# Side-chain edits at an antibody interface with a bacterial dehydratase

A site built largely from loops asks a binder to satisfy exposed backbone groups while also covering scattered nonpolar side chains. The site examined here, on a putative bacterial pterin-4-alpha-carbinolamine dehydratase, mixed these with histidines and charged residues. The binder was an antibody Fv.

Target sequence: MSSLSSENCVEMTSGAKLCPTDEAKSYKGEIPDWHIIFDGMEKLERTFEFDSFAKALEFTNKIGDEAENQGHHPKLITEWGKTTVTWWTHFLGGLHKNDFIMAARTDSLAEKKSC

Starting design: VH: EVQLVESGGGLVQPGGSLRLSCAASGFTSDYMAMNWVRQAPGKGLEWVGEIVNYEGRSTTHYAESVKGRFTISRDDSKNSLYLQMNSLKTEDTAVYYCARVDILFDPGGPVKLKSIPWGQGTTVTVSS VL: DIVMTQTPLSLSVTPGQPASISCKSSQSLVDISGESSLNWVLQKPGQSPQRLIYEASKRDSGVPDRFSGSGSGTDFTLKISRVEAEDVGVYYCMQDLDFWTFGQGTKLEIK

Folding the sequences together gives this model.
């Protein structure tokens, strides 16, 4: 059982599909602090808290670098002391495995706390 | 309406190379798939390959009959799709079409293919 | 690869009469949304192919309502309720669940 945070996002093909319910439940168990919200479609969302705006912005930039490396990009909202991260796959209208992979990778980036 | 225009067809000898182009009107989408389809004289349609663009990255896939010999690429600044054909065989003689897949997002959920825009085709003849 | 098999391969129809074309896939075309990834494409003489039906039963814009698609899973049918002279050409079924695969084509002719 490899961690989602160690997996790379898969390439998008014309056959890409929403994550099946059974798989999504398993993946969600690896990212328990994330919420599945409905905002026109299902999305994964989590807010991370920090002692300053500078630290929140630094985290935002780490996620940005990871998103570029993996080829899948989130919505990021950075405020004083917090960054809210939202993952979903727009053209599929919901959650793909890549969203769970990136949520797990986001958690891993938050655990590393030091630059 | 969206127009796809293929070009670059011609007569080549077996073992030769040819590059086809497909020019399109610009499309603004975070996902776009383009396909090459061919039709040998008197025969049916055969899928050749696809290129998918997603969030700044491109991936390609090919039919087994052309894998390793054909390469699909695109130039977004020119709204153009290319098919590089190497090591051509007489079996590659066909009219080549490009086709486009757009995904139109509906607030109630994704809208799959609404249409397959096809070009007029360009003829490739591979013979001695 | 998903194999698509069409029957008949040729069809000759008196104008005004119905026509029916069958398409079978080697495996289910049902996607996760419950729709079947099956398309019907018409190539009129001297023209490029054009899609008529997508998701087994949905007509493309501008396609007359005399064309109807039905079926799901592995068995699909295209029906033309009253064939007109402009309907001549070759009809292909095409799956787009796992890349693209075409049936052999059905040539529709007017008697």
């Amino acid at each position: 059982m490899s961690s989602l945070s160690s997996e790379n996002c898969v390439e998008m093909t014309s056959g890409a599909k929403l994550c099946p319910t059974d798989e999504a439940k398993s993946y969600k168990g690896e990212i328990p602090d994330w919420h599945i919200i409905f905002d026109g479609m299902e999305k994964l969302e989590r807010t991370f808290e920090f002692d300053s705006f500078a630290k929140a912005l630094e985290f935002t930039n780490k996620i940005g670098d990871e998103a570029e490396n993996q080829g899948h990009h989130p919505k990021l909202i950075t405020e004083w002391g917090k960054t809210t991260v939202t993952w979903w796959t727009h053209f599929l209208g919901g959650l793909h495995k890549n969203d769970f992979i990136m949520a797990a990778r986001t958690d891993s980036l938050a655990e590393k706390k030091s630059c | 309406e969206v127009q796809l225009v293929e070009s670059g067809g011609g007569l080549v000898q077996p073992g030769g190379s040819l590059r086809l182009s497909c020019a399109a009107s610009g499309f603004t989408s975070d996902y776009m798939a383009m396909n090459w389809v061919r039709q040998a004289p008197g025969k049916g349609l055969e899928w050749v390959g696809e290129i998918v663009n997603y969030e700044g990255r491109s991936t390609t896939h090919y039919a087994e009959s052309v894998k390793g010999r054909f390469t699909i690429s695109r130039d977004d600044s020119k709204n153009s799709l290319y098919l590089q054909m190497n090591s051509l065989k007489t079996e590659d003689t066909a009219v080549y079409y490009c086709a486009r897949v757009d995904i139109l997002f509906d607030p109630g959920g994704p809208v799959k293919l609404k249409s397959i825009p096809w070009g007029q085709g360009t003829t490739v003849t591979v013979s001695s | 690869d998903i194999v698509m098999t069409q029957t008949p391969l040729s069809l000759s129809v008196t104008p005004g009469q119905p026509a029916s074309i069958s398409c079978k896939s080697s495996q289910s075309l049902v996607d996760i949304s419950g729709e079947s990834s099956l398309n019907w494409v018409l190539q009129k003489p001297g023209q490029s192919p054009q899609r008529l039906i997508y998701e087994a039963s949905k007509r493309d814009s501008g396609v007359p309502d005399r064309f109807s698609g039905s079926g799901s899973g592995t068995d699909f049918t295209l029906k033309i309720s009253r064939v007109e002279a402009e309907d001549v050409g070759v009809y292909y079924c095409m799956q787009d669940l796992d890349f693209w695969t075409f049936g052999q084509g059905t040539k529709l002719e007017i008697k």

Structures and outcomes alike came from computational prediction, and none was confirmed by experiment. Each variant was made from, and compared with, the best design up to that point, called the reference. Binder residues are marked heavy or light, and all others belong to the target. Numbering is sequential along each chain rather than by an antibody scheme.

## 1. Heavy Tyr31→Phe, heavy Pro110→Gly and light Asp98→Ser

Heavy Tyr31, in CDR-H1, rested against target Phe91, whereas heavy Pro110 (CDR-H3) and light Asp98 (CDR-L3) had no stable partners. The variant came out behind in the prediction. Heavy Phe31 kept the Phe91 contact, heavy Gly110 grazed Gly40, and light Ser98 stayed unengaged. Glycine may have loosened the loop, but the contacts did not explain the decline.

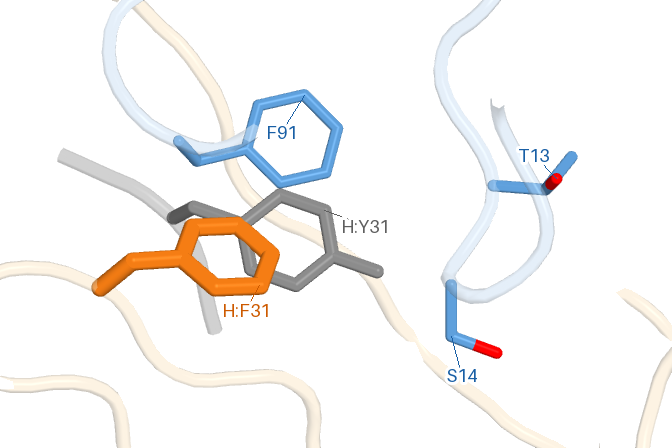
Heavy Tyr31→Phe is shown near target Thr13, Ser14 and Phe91, with the old side chain gray, the new one orange and target residues blue. Each close-up shows one of several predicted models, with close polar atoms joined by dashes; some don't hold up in repeat predictions, and the text doesn't count them.

## 2. Heavy Pro110→Ala, heavy Leu113→His and light Asp98→Lys

None of the replaced residues, in CDR-H3 and CDR-L3, touched the target consistently. This variant ranked far worse, and its binding pose could not be placed reliably. Altered loop shape or the charge reversal could have been responsible.

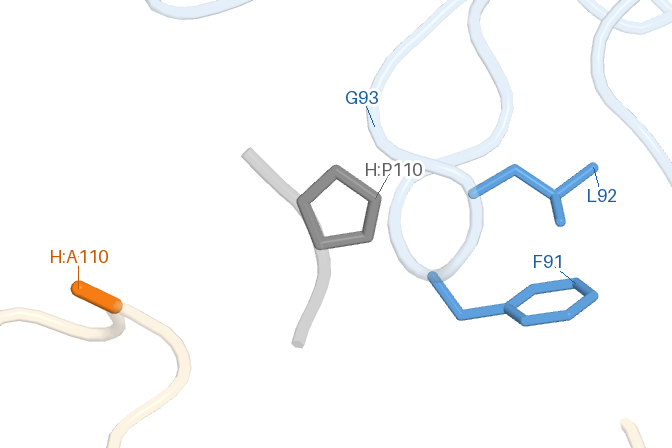
Heavy Pro110→Ala is overlaid on the reference pose near target Phe91, Leu92 and Gly93.

## 3. Heavy Lys112→Val

Heavy Lys112, in CDR-H3, made no lasting contact with the target. Its replacement was computed to be favorable and was carried forward. Valine made no lasting contact either, so the benefit was presumably indirect. A β-branched residue may have steadied the loop, or removing a positive charge may have eased the approach to target Lys17.

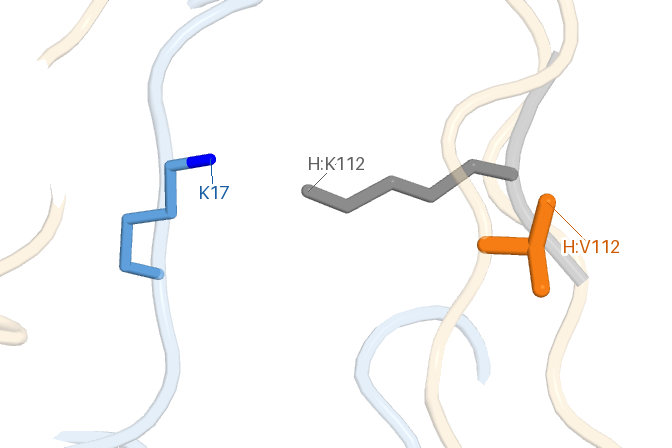
Heavy Lys112→Val is shown with target Lys17.

## 4. Heavy Tyr31→Phe and heavy Glu55→Gln

Heavy Tyr31 contacted Phe91, while heavy Glu55, in CDR-H2, lay against His73 and hydrogen-bonded to its backbone and side chain. Computed binding went down. Both new residues preserved these interactions, so the contacts gave no reason why removing a hydroxyl and a charge was costly here.

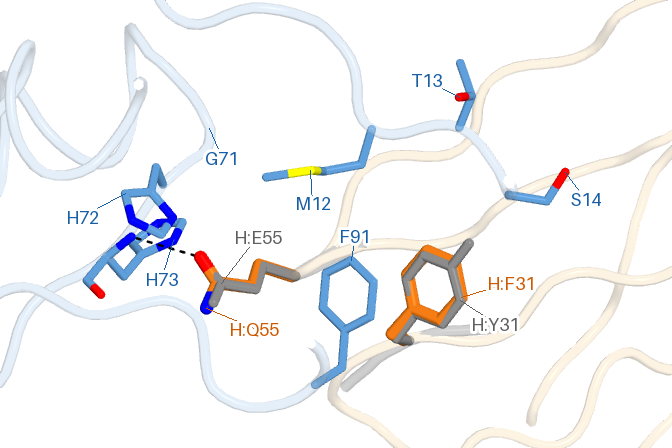
Heavy Glu55→Gln and heavy Tyr31→Phe appear with target Thr13, His72, His73 and Phe91.

## 5. Heavy Tyr54→Lys and heavy Phe105→Gln

Heavy Tyr54, in CDR-H2, lay against Met12 and Phe91 and hydrogen-bonded to His72. Heavy Phe105, in CDR-H3, covered Met41 and Gly93. The prediction put this variant far behind, with no dependable pose. Exchanging both rings for flexible polar chains probably removed nonpolar surface that held the binder in place.

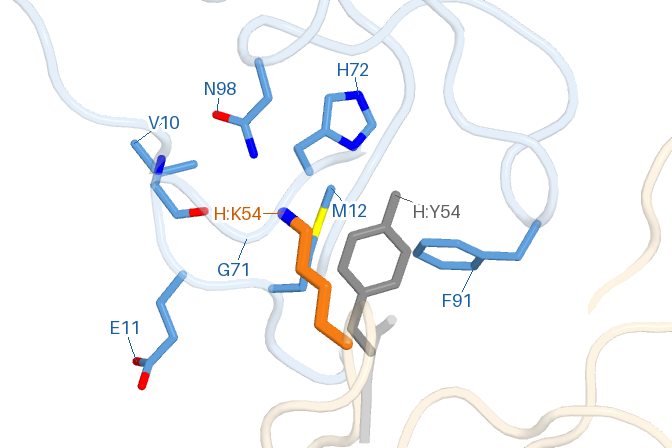
Heavy Tyr54→Lys is superimposed on the reference pose beside target Met12, His72 and Phe91.

## 6. Heavy Tyr54→Trp

This edit enlarged the ring that linked target Met12, Phe91 and His72. It was expected to reduce affinity sharply. Tryptophan retained the Met12 and Phe91 packing and reached Thr89, but lost the hydrogen bond to His72, which heavy Glu55 took up. The extra packing apparently could not replace the fit of tyrosine's smaller ring and hydroxyl.

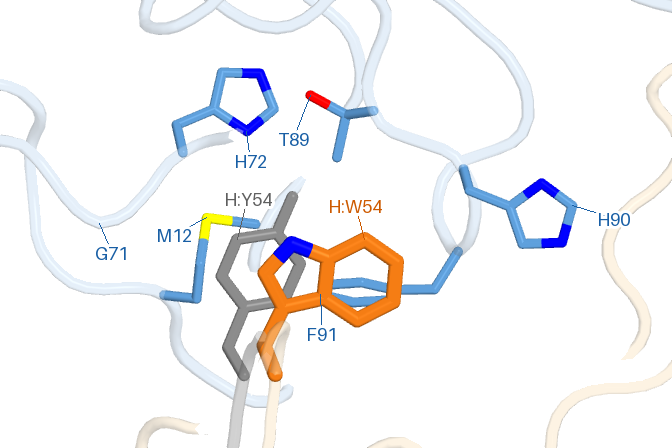
Heavy Tyr54→Trp is shown among target Met12, His72, Thr89 and Phe91.

## 7. Heavy Arg57→Asn

Heavy Arg57, in CDR-H2, hydrogen-bonded to the backbone of Glu68 and Asn69 and lay over Gly71. Computed binding fell steeply. Asparagine lost those bonds and only brushed Gly71, although heavy Tyr54 gained contact with Thr89. Arginine's length and guanidinium group likely suited the carbonyls at this helix end, beyond asparagine's reach.

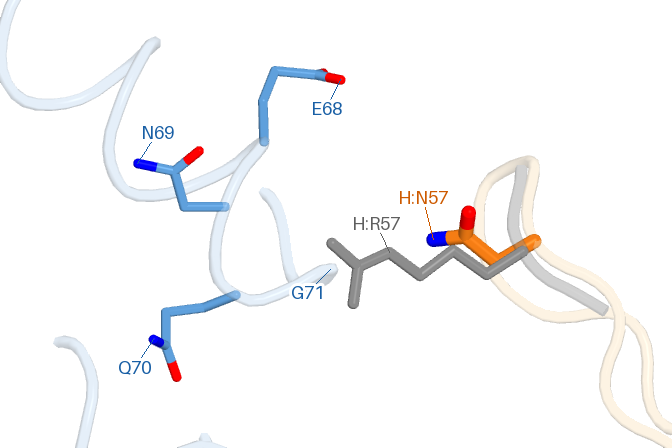
Heavy Arg57→Asn appears beside target Glu68, Asn69, Gln70 and Gly71.

## 8. Heavy Tyr54→Arg

A long cationic chain replaced the tyrosine that met Met12, His72 and Phe91. The edit was computed to be strongly unfavorable, and the pose became uncertain. Arginine can donate hydrogen bonds, but it was probably a poor substitute for a neutral ring against methionine and phenylalanine.

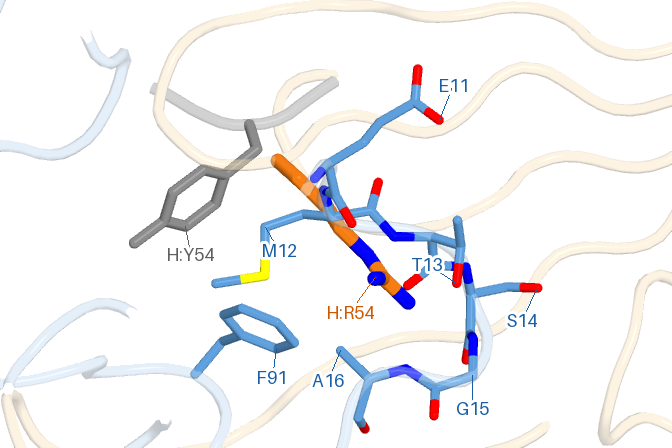
Heavy Tyr54→Arg is placed on the reference pose near target Met12, Thr13 and Phe91.

## 9. Heavy Pro107→Asn, light Asp31→Tyr and light Ser33→Arg

Heavy Pro107, in CDR-H3, sat against Gly40. In CDR-L1, light Asp31 formed a salt bridge with Lys17, and light Ser33 skimmed Pro20. The variant ranked worse. Neither new light residue held a contact, and heavy Asn107 only grazed Gly40 and Met41. Heavy His61 also lost its bond to Glu11, and heavy Phe105 left Met41. Losing the salt bridge plausibly contributed, though no edit was isolated.

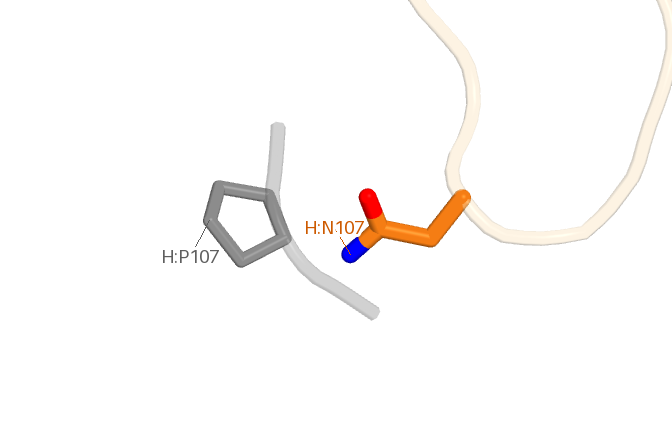
Heavy Pro107→Asn is shown with the reference binder laid onto the new pose and no target residue near enough to draw.

## 10. Heavy Asp30→Asn, heavy Tyr54→Met and light Ile32→Leu

Heavy Asp30, in CDR-H1, made marginal contact with His90, heavy Tyr54 engaged Met12, His72 and Phe91, and light Ile32 leaned on Lys17 and Pro20. The combination came out far behind in the prediction and yielded no trustworthy pose. Methionine's lack of a ring and hydroxyl was a likely cause, although the other edits may have shared in the effect.

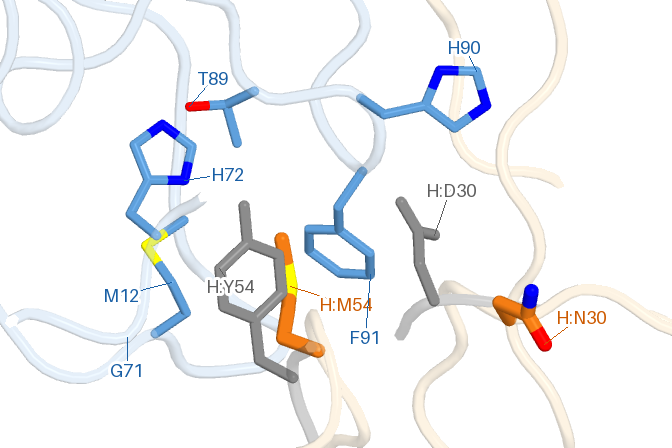
Heavy Tyr54→Met and heavy Asp30→Asn appear with target Met12, His72, His90 and Phe91.

## 11. Heavy Phe105→Asn

The ring of heavy Phe105 lay across Met41 and Gly93. Exchanging it for a small amide was expected to reduce affinity. Asparagine gave up both contacts and scarcely reached His90, while heavy Val111 gained contact with Phe91. This patch seemed to prefer a large nonpolar side chain.

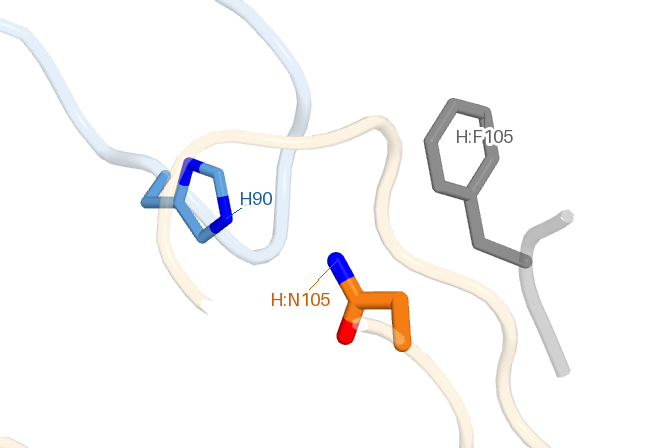
Heavy Phe105→Asn is shown near target His90, with the reference binder laid onto the new pose.

## 12. Heavy Asn53→Leu, heavy Ile103→Phe and light Ser33→Asn

Heavy Asn53 (CDR-H2) had no regular partner, heavy Ile103 (CDR-H3) contacted Phe91, and light Ser33 just reached Pro20. Computed binding went up, and all three edits entered the reference.

Heavy Phe103 spanned Phe91 and Leu92, while light Asn33 hydrogen-bonded to the Leu18 backbone and rested on Pro20. Heavy Leu53 remained unengaged. Heavy Val101 also settled against Ser14, and heavy Lys114 bonded to that residue's backbone. Broader nonpolar coverage and new backbone bonds probably both helped, but the gain could not be assigned to one edit.

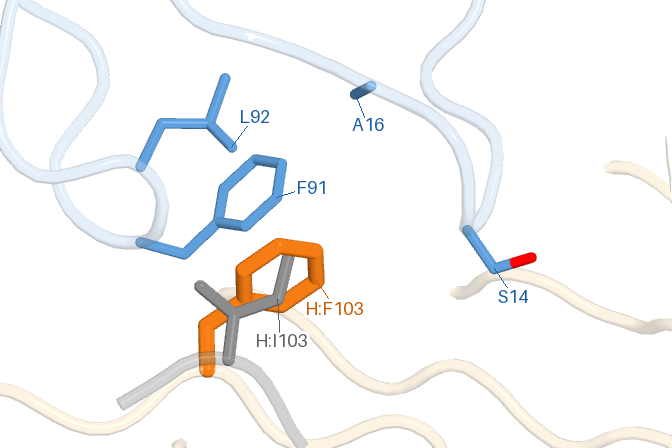
Heavy Ile103→Phe is shown with target Ser14, Ala16, Phe91 and Leu92.

## 13. Heavy Tyr31→Phe, heavy Pro110→Asn and light Ile32→Gly

Heavy Tyr31 now hydrogen-bonded to the Thr13 backbone besides touching Phe91. Heavy Pro110 grazed Gly40, and light Ile32 covered Lys17 and Pro20. The variant ranked far worse.

Heavy Phe31 kept only Phe91, heavy Asn110 still grazed Gly40, and light Gly32 made only faint contact with Leu18 and Pro20. Heavy Phe105 gained His90, but heavy Phe103 lost Leu92, and heavy Val101 and heavy Lys114 lost Ser14. Removing the isoleucine side chain may have loosened the wider interface, though that edit was not tested alone.

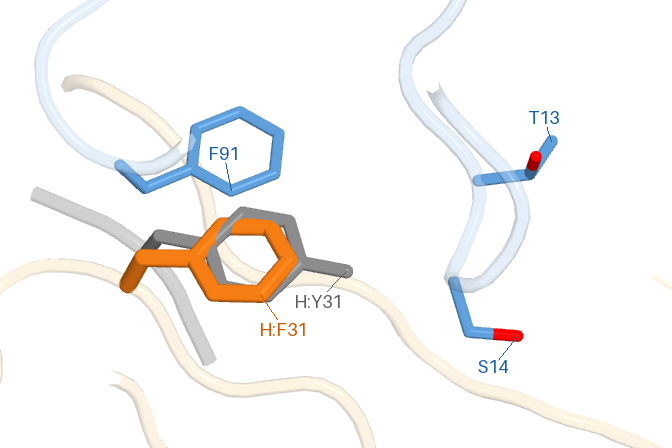
Heavy Tyr31→Phe appears beside target Thr13, Ser14 and Phe91.

## 14. Heavy Tyr31→Phe and heavy Glu55→Gln

The edits of variant 4 recurred in the current reference, where heavy Tyr31 engaged Phe91 and the Thr13 backbone, and heavy Glu55 held His73. This time the pair came out ahead in the prediction and was retained.

Heavy Phe31 lay against both Thr13 and Phe91, heavy Gln55 preserved the His73 interactions, and heavy Phe105 gained His90. Bonding to His73 evidently needed no negative charge. The edits from variant 12 may have seated the binder so that heavy Phe31 could reach Thr13, a contact absent in variant 4.

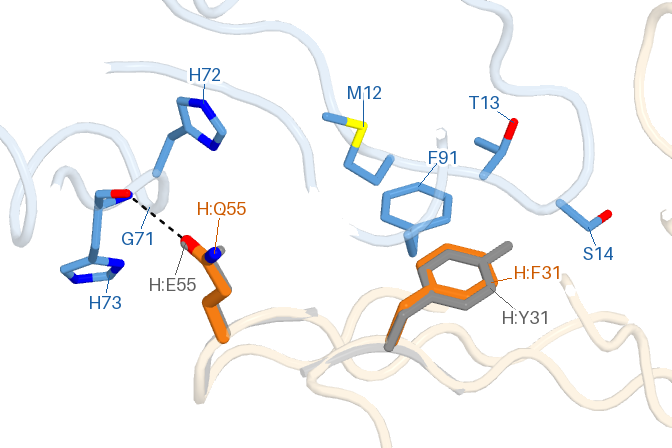
Heavy Glu55→Gln and heavy Tyr31→Phe are shown with target Thr13, His73 and Phe91.

## 15. Heavy Tyr54→Trp, heavy Val101→Gln and heavy Phe103→His

Heavy Tyr54 bridged Met12, His72 and Phe91, heavy Val101 touched Ser14, and heavy Phe103 covered Phe91 and Leu92. The set was computed to be strongly unfavorable, and the pose shifted.

Heavy Trp54 kept the tyrosine's partners, including the His72 hydrogen bond, and added His90. Heavy His103, however, disengaged, heavy Gln101 hardly met Ser14, and heavy Val112 lost a contact it had acquired with Leu92. Uncovering that nonpolar patch probably contributed, and the His72 bond was not enough to compensate.

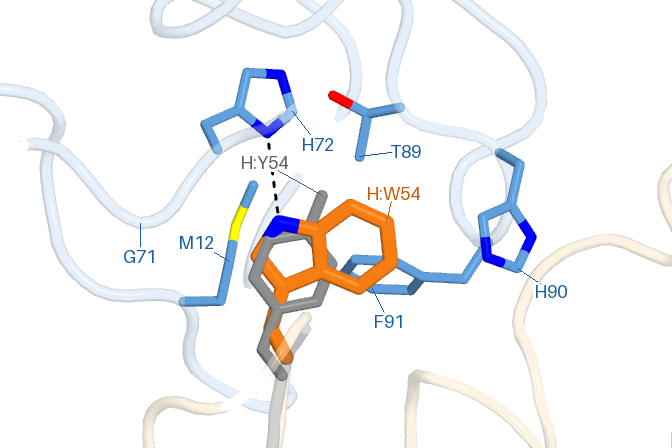
Heavy Tyr54→Trp appears among target Met12, His72, His90 and Phe91.

## 16. Heavy Pro110→Phe

Heavy Pro110 rested on Gly40 in this reference. Computed binding was essentially unchanged by the edit, which was not kept. Phenylalanine only brushed Gly40, suggesting that extra bulk found little to grip there.

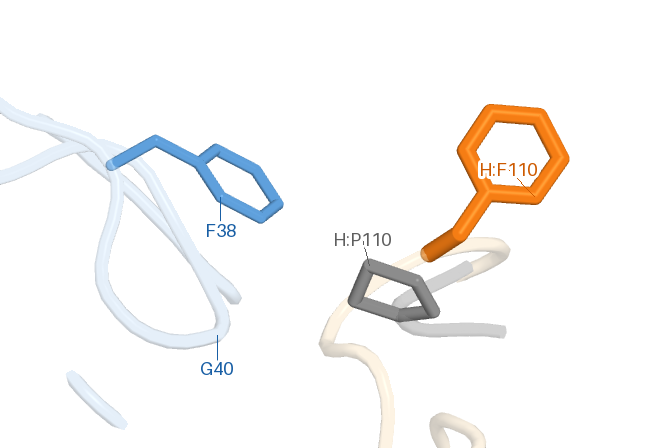
Heavy Pro110→Phe is shown near target Phe38 and Gly40.

## The resulting design and the site's preferences

Variant 14 was the best design overall: VH: EVQLVESGGGLVQPGGSLRLSCAASGFTSDFMAMNWVRQAPGKGLEWVGEIVLYQGRSTTHYAESVKGRFTISRDDSKNSLYLQMNSLKTEDTAVYYCARVDFLFDPGGPVVLKSIPWGQGTTVTVSS VL: DIVMTQTPLSLSVTPGQPASISCKSSQSLVDINGESSLNWVLQKPGQSPQRLIYEASKRDSGVPDRFSGSGSGTDFTLKISRVEAEDVGVYYCMQDLDFWTFGQGTKLEIK

It carried heavy Tyr31→Phe, heavy Asn53→Leu, heavy Glu55→Gln, heavy Ile103→Phe, heavy Lys112→Val and light Ser33→Asn. It ranked far better than the starting design, and its interface was predicted with confidence.

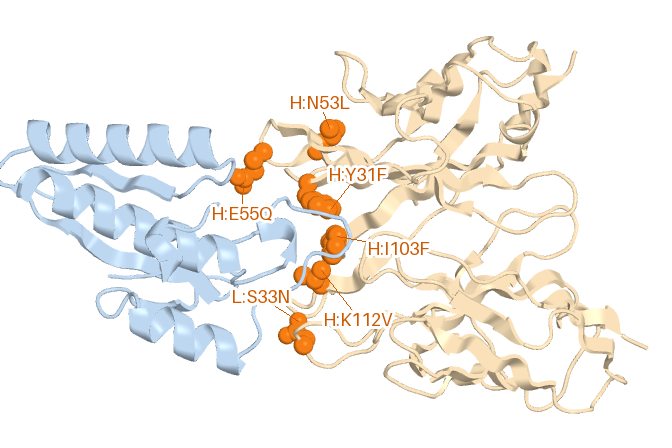
The whole final complex shows the target in pale blue and the binder in pale orange, with side chains that differ from the start as orange spheres.

The predictions most clearly favored keeping two CDR-H2 anchors: heavy Tyr54 against Met12, His72 and Phe91, and heavy Arg57 at the Glu68 and Asn69 backbone. Single edits also supported phenylalanine over asparagine at heavy 105, beside Met41, and valine over lysine at heavy 112.

On the weaker evidence of combined edits, the predictions favored heavy Phe103 over Phe91 and Leu92, with an acid at light 31, a branched hydrophobe at light 32 and an amide at light 33 along target Lys17 to Pro20. Heavy Phe31 with heavy Gln55 helped only after other positions had changed. The edits to avoid were those that replaced heavy Tyr54, even with a larger ring, shortened heavy Arg57, or put small or polar residues where nonpolar side chains covered the target.